The binder covers a surface made mostly of β-strands, where leucine and valine side chains lie between a glutamate and an arginine, and stretches of backbone are open to hydrogen bonding. This surface belongs to a Tat pathway signal sequence domain protein from Paracoccaceae, and the binder is a nanobody.

Target sequence: MNLKGSFFMRVFAFCLGLGLSPALSETLSIRLDQANPGADQCQLVFVLENGFSTEFESLQAEVVLLSPESRVLRLSLLDFQSLPANGMRVRSFNLAGLDCADIGRVLFNAMGPCTPLEARACTAALEVGSATDIEVLK

Starting nanobody: EVQLVESGGGVVQPGGSLRLSCAASGFTFSDNTLYWYRQAAGIERELIATISIWGTTLYVDSVKGRFTISRDNSENTMYLQMNSLRAEDTGLYYCARESALDPSDFYWGQGTLVTVSS

Co-folded model of the target and the binder:
């Protein structure tokens, strides 16, 4: 008569083990952490996190800088370099002839190279964000 | 030395057309994003069109459908075809370039004047 309670406990444990889905998150995360004003320039500081178990050997992006009214200000190719498997890097870029206050949005317009991923797979895995008043989009 | 030399400016009637050229030297032209900017009297320079090394072209709304940016890497020259010109298109037109992968390396041309008046 004690086997029913033991079987019920095993069924609950088995159901709980199947309920986890953390594998949603093979992602490449790029977050704008800071926009630092300088003499006739704006420095953008990005934090990158590799949610993959493989290294990104080369990461480059075509980035469009937009005003708060979404007017095009600049189209820049940014080199984020390599990003270790499950790793994090900080990369910064000095944008000459721009005032940080004029930038309202940063659009990741295209990814590539994104070795070893193809550009389409890279864009699909990309998550963007901002810790600043500047909105970041893909 | 890096040089960007604009040409093709002039006086034109409203509804007319002009083609601007930007001749480049002193850098690897094919490795640079290229820009046209416009400056009207008393106003800051504004981007109007850009063309990347990846072939992306972007325009501000005020010129979409009227202006066409292009590049000829074999001639180290960028162009701006301007059609259906309006009085508000009057200004000094500059080309500019940004080194690919180094946005701190940015260079302006000297400008060419476009006047749209009757």
């Amino acid at each position: 008569m004690n086997l029913k309670g033991s079987f019920f406990m095993r069924v609950f444990a088995f159901c709980l083990g199947l309920g986890l889905s953390p594998a949603l998150s093979e992602t490449l995360s790029i977050r704008l952490d800071q926009a630092n004003p300088g003499a006739d320039q704006c420095q953008l500081v990005f934090v990158l996190e590799n949610g993959f178990s493989t290294e990104f050997e080369s990461l480059q992006a075509e980035v469009v800088l937009l005003s708060p009214e979404s007017r095009v200000l600049r189209l820049s190719l940014l080199d984020f370099q390599s990003l270790p498997a499950n790793g994090m890097r900080v990369r910064s870029f000095n944008l000459a002839g721009l005032d940080c206050a004029d930038i309202g949005r940063v659009l990741f317009n295209a990814m590539g190279p994104c070795t070893p991923l193809e550009a389409r797979a890279c864009t699909a895995a990309l998550e963007v964000g901002s810790a600043t008043d500047i909105e970041v989009l893909k | 030395e890096v040089q960007l030399v604009e040409s093709g400016g002039g006086v034109v009637q409203p509804g007319g057309s002009l083609r601007l050229s930007c001749a480049a030297s002193g850098f690897t032209f094919s490795d640079n994003t290229l820009y046209w900017y416009r400056q009207a009297a008393g106003i800051e320079r504004e981007l109007i069109a850009t063309i990347s090394i990846w072939g992306t072209t972007l325009y501000v709304d005020s010129v979409k459908g009227r202006f066409t940016i292009s590049r000829d890497n074999s001639e180290n020259t960028m162009y701006l075809q301007m059609n259906s010109l309006r009085a508000e298109d009057t200004g000094l037109y500059y080309c500019a370039r940004e080194s690919a992968l180094d946005p701190s390396d940015f260079y302006w041309g000297q400008g060419t004047l476009v006047t749209v008046s009757s």

Numbering runs sequentially along each chain and follows no antibody scheme. Every structure here, and every verdict on whether a mutation strengthens, weakens or maintains binding, comes from computation rather than measurement.

In CDR2, the binder's S52 hydrogen-bonds to target E62 and rests against target L75. What does S52K do?

Result: Predicted affinity falls sharply, and the mutant has no reliable placement on the target. Lysine could in principle pair with glutamate, but it is probably too long for this space.

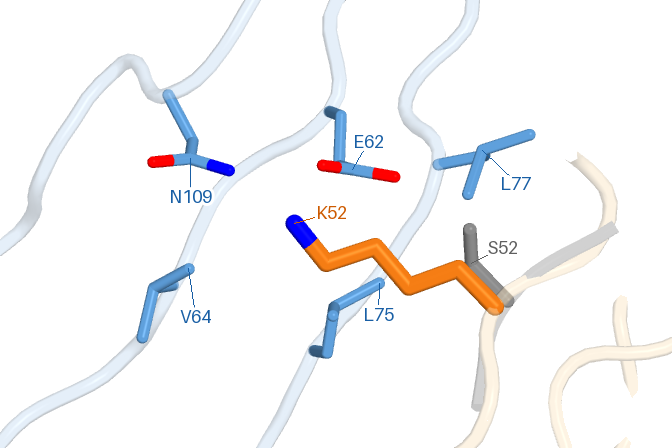
S52K is overlaid on the earlier design's pose, with the old side chain gray, the new one orange and target residues, including E62, V64 and L75, blue. The close-ups each come from a single predicted structure, whose polar contacts are dashed; the description keeps to bonds found in a majority of the models.

The binder's T33 grazes target L75 and L77. Its L101 touches target Q60, L77 and D79, and its S104 touches target N94, with backbone hydrogen bonds to L77 and N94 respectively. How does T33M/L101Y/S104T fare?

Result: There is a large fall in predicted affinity, and no convincing complex emerges. Every replacement adds bulk, so crowding is plausible, though no single mutation can be blamed.

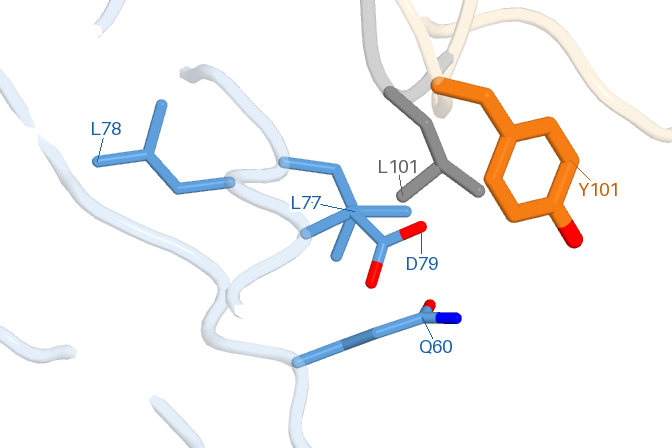
L101Y is shown with target Q60, L77, L78 and D79.

The binder's I53, in CDR2, leans on target L77. What follows from I53P?

Result: Predicted affinity rises, and this mutant becomes the working design. Proline keeps the L77 contact and binder W54 now reaches target Q60, although binder L101 loses its backbone bond to L77. Proline's rigid ring may hold the loop in a shape that suits this surface.

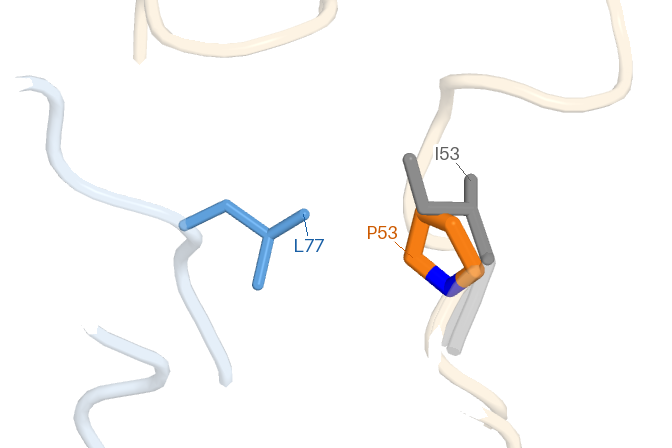
I53P is shown beside target L77.

In CDR3, the binder's E98 forms a salt bridge with target R74 and a hydrogen bond with target S76. Its D102 has no lasting contact, while its P103 touches target F93 and L95 and bonds backbone to backbone with target A96. What about E98N/D102K/P103H?

Result: Predicted affinity falls steeply, leaving the binder's position uncertain. Losing the charge opposite R74 may contribute, but this mutant cannot separate the three changes.

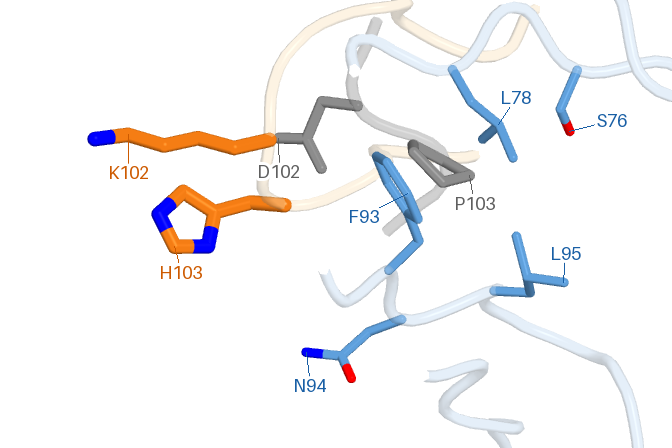
P103H and D102K are overlaid on the earlier pose near target L78, F93 and L95.

With proline now beside it, the binder's S52 still bonds to target E62 and touches target L75. How does S52K behave in this setting?

Result: Again predicted affinity falls a long way, with no dependable bound arrangement. The neighboring proline apparently makes no room for lysine.

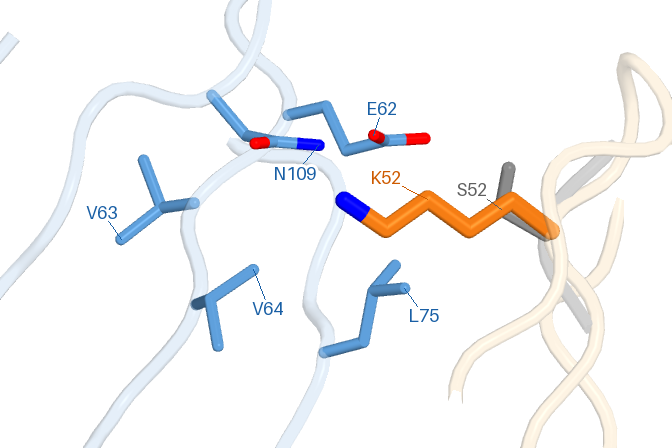
S52K is superimposed on the earlier pose among target E62, V64, L75 and N109.

In the working design, T33 of CDR1 sits against target L75. What happens with the aromatic ring of T33F?

Result: The mutant shows a sharp fall in predicted affinity and cannot be placed with confidence. The ring is probably too large to fit against the target's leucines.

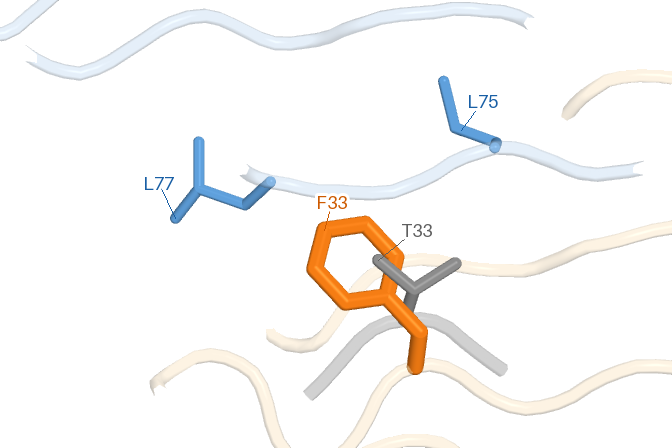
T33F appears with target L75 and L77.

And if that threonine, resting on target L75, trades its hydroxyl for a methyl in T33V?

Result: Predicted affinity rises sharply, and T33V joins the working design. Valine touches target L77 as well as L75. It keeps threonine's size and branching, so it likely suits this greasy patch by removing a polar group without adding bulk.

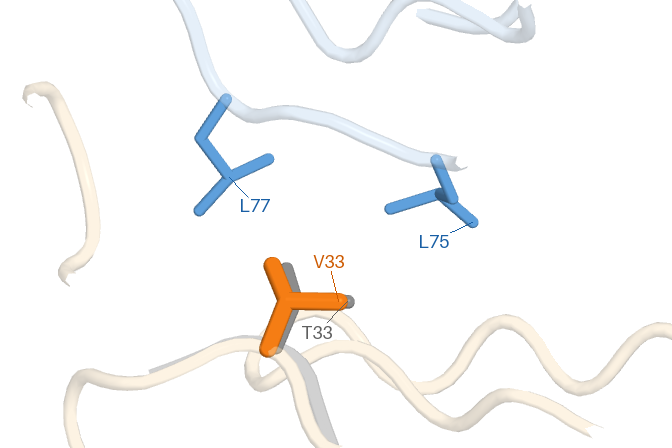
T33V appears with target L75 and L77.

The binder's N32, in CDR1, has no persistent contact, and its L58, in CDR2, covers target V64, V72 and L75. Its P103 meets target L78, F93 and L95 and bonds to the backbone of target A96. Where does N32D/L58I/P103L lead?

Result: Predicted affinity rises, and all three mutations are carried forward. D32 still has no steady partner, I58 keeps the same neighbors, and L103 keeps all but L78. Packing is lost between binder L47 and target L73, binder E98 and target S76, and binder L101 and target Q60. The contacts do not explain the gain, and no one mutation can claim it.

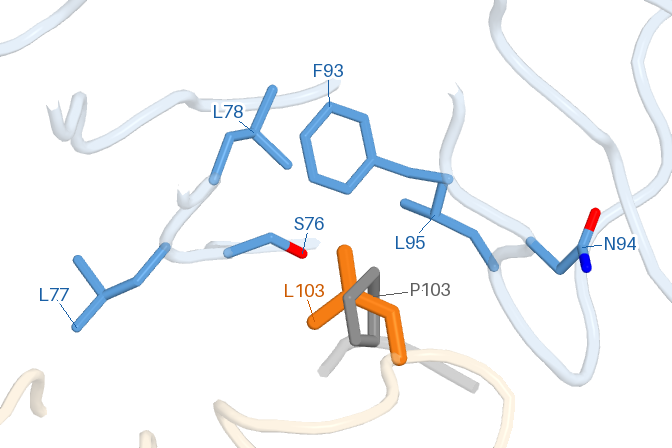
P103L is shown near target L78, F93, N94 and L95.

The binder's E98 still pairs with target R74 and hydrogen-bonds to target S76. What does E98N do on its own?

Result: Predicted affinity falls. Asparagine only brushes R74 and S76; being shorter and neutral, it presumably cannot stand in for the acid.

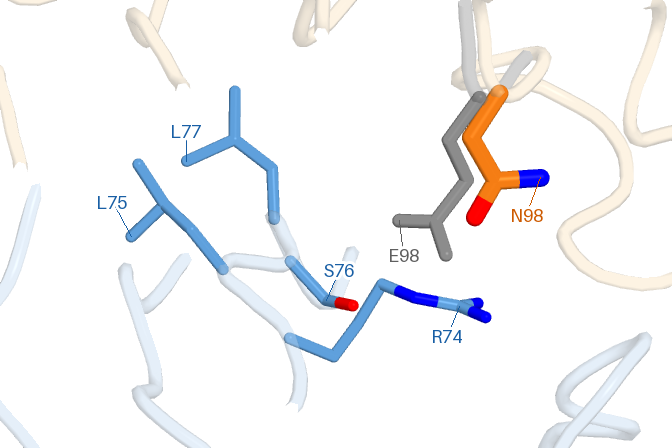
E98N is drawn beside the target strand from R74 to L77.

Suppose the same glutamate, the partner of target R74 and S76, becomes aromatic. How does E98Y compare with the working design?

Result: The fall in predicted affinity is large. Tyrosine lies against R74 and hydrogen-bonds to the backbone of target A96, and binder A100 reaches target L77. However, the salt bridge is gone and binder S104 lets go of target N94, suggesting that the ring displaces part of CDR3.

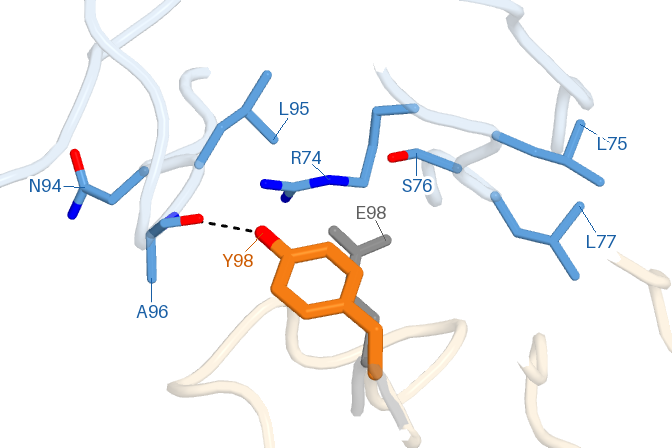
E98Y is shown with target R74, S76, N94 and A96.

The binder's L103 nestles against target F93 and L95, its backbone bonded to target A96. What is the effect of L103M?

Result: Predicted affinity falls. Methionine keeps those contacts and adds target L78, while binder S104 loses its packing against target N94. The more flexible side chain may cost more to hold still than the added contact repays.

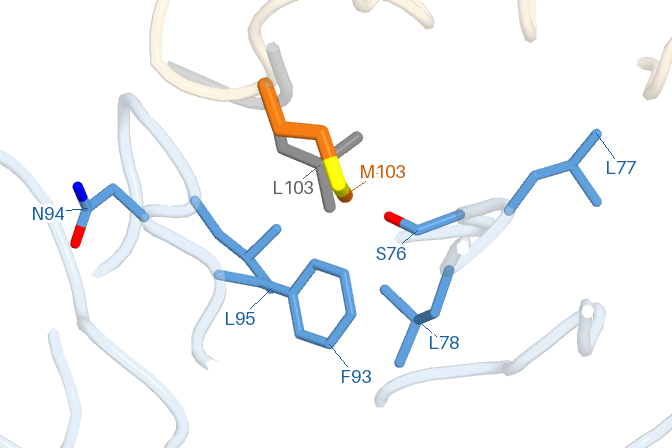
L103M is drawn among target L78, F93, N94 and L95.

Consider the binder's E98 again, linked to target R74 and S76. What comes of a small polar side chain, as in E98S?

Result: This mutation brings a fall in predicted affinity. Serine makes no sustained contact with the target, probably because it is too short and has no charge to attract the arginine.

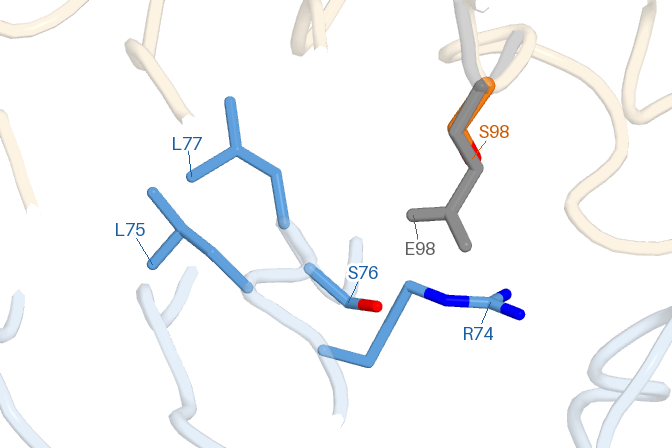
E98S is shown alongside target R74, L75, S76 and L77.

The binder's S52 offers its hydroxyl to target E62 and lies against target L75. What changes with S52D?

Result: Predicted affinity falls. Aspartate still touches L75 but puts a negative charge close to E62, so repulsion likely replaces the hydrogen bond.

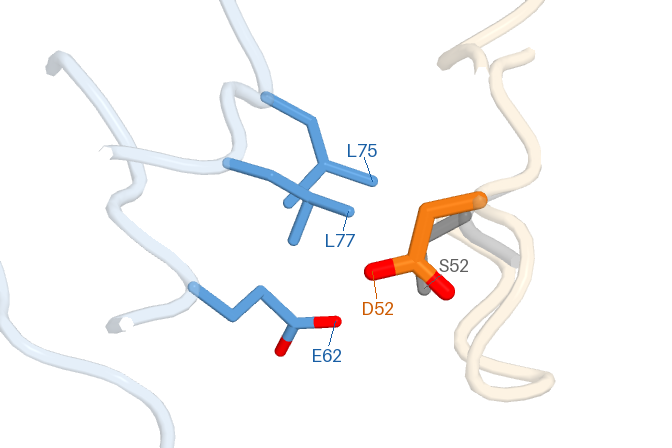
S52D appears with target E62, L75 and L77.

In CDR3, the binder's S104 touches target N94, and their backbones share a hydrogen bond. How does S104E turn out?

Result: The mutant's predicted affinity falls. Glutamate retains those contacts and adds a side-chain hydrogen bond to N94, but binder L103 loses its backbone bond to target A96. That backbone pairing may be worth more than the new bond.

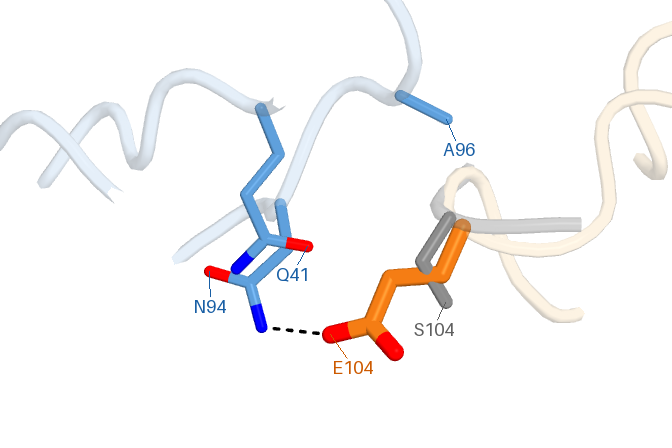
S104E is shown with target Q41, N94 and A96.

The binder's S52 engages target E62 and L75, its I58 covers target V64, V72 and L75, and its F106, in CDR3, lies against target R74. What does S52G/I58F/F106D produce?

Result: Predicted affinity falls heavily. G52 scarcely reaches its former partners, F58 keeps the same neighbors, and D106 has no stable contact. Binder D61 gains a salt bridge to target R71 and binder A100 meets target L77, but binder Y35, W54 and T56 lose packing against target R74, Q60 and E62 respectively. Such scattered changes suggest a shifted interface, with no single mutation identifiable as the cause.

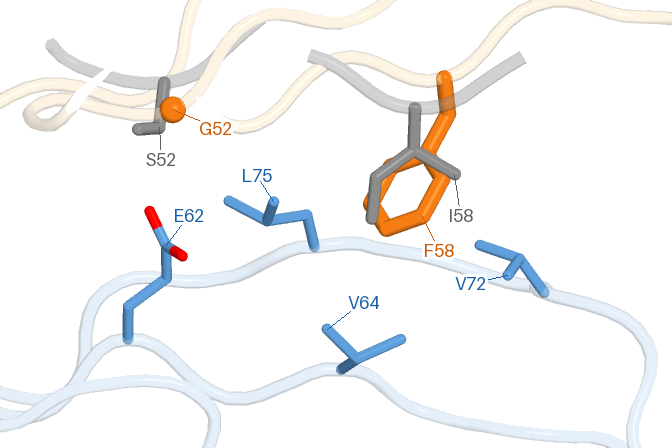
I58F and S52G are drawn with target E62, V64, V72 and L75.

The best design overall carries N32D/T33V/I53P/L58I/P103L. Its predicted affinity is far above that of the starting nanobody, and its interface is modelled with confidence.

Final nanobody: EVQLVESGGGVVQPGGSLRLSCAASGFTFSDDVLYWYRQAAGIERELIATISPWGTTIYVDSVKGRFTISRDNSENTMYLQMNSLRAEDTGLYYCARESALDLSDFYWGQGTLVTVSS

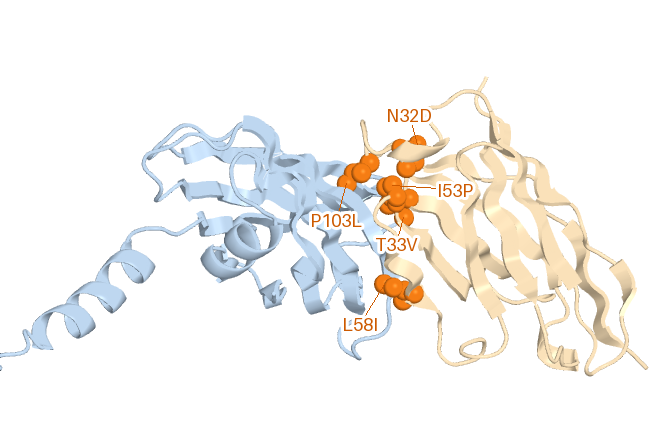
The whole final complex shows the target in pale blue and the binder in pale orange, with side chains that differ from the start as orange spheres.

What, then, does this target want? Over target V64, V72, L75 and L77, the predictions favor closely fitting nonpolar side chains: valine at binder position 33, proline at 53 and a branched residue at 58, with binder W54 spreading across the adjacent strands. At target E62, they favor the small, neutral hydroxyl groups of binder S52 and T56. At target R74, they favor a glutamate at binder position 98, with binder Y35 and F106 lying against the arginine. Binder L103 and S104 complete the modelled interface by pairing with the backbones of target A96 and N94, the leucine also covering target F93 and L95.

The predictions disfavor a bulky ring at binder position 33, lysine or aspartate at 52, and loss of the acid at 98. They also caution against gaining a contact at 103 or 104 while loosening the neighboring residue's hold on the target strand.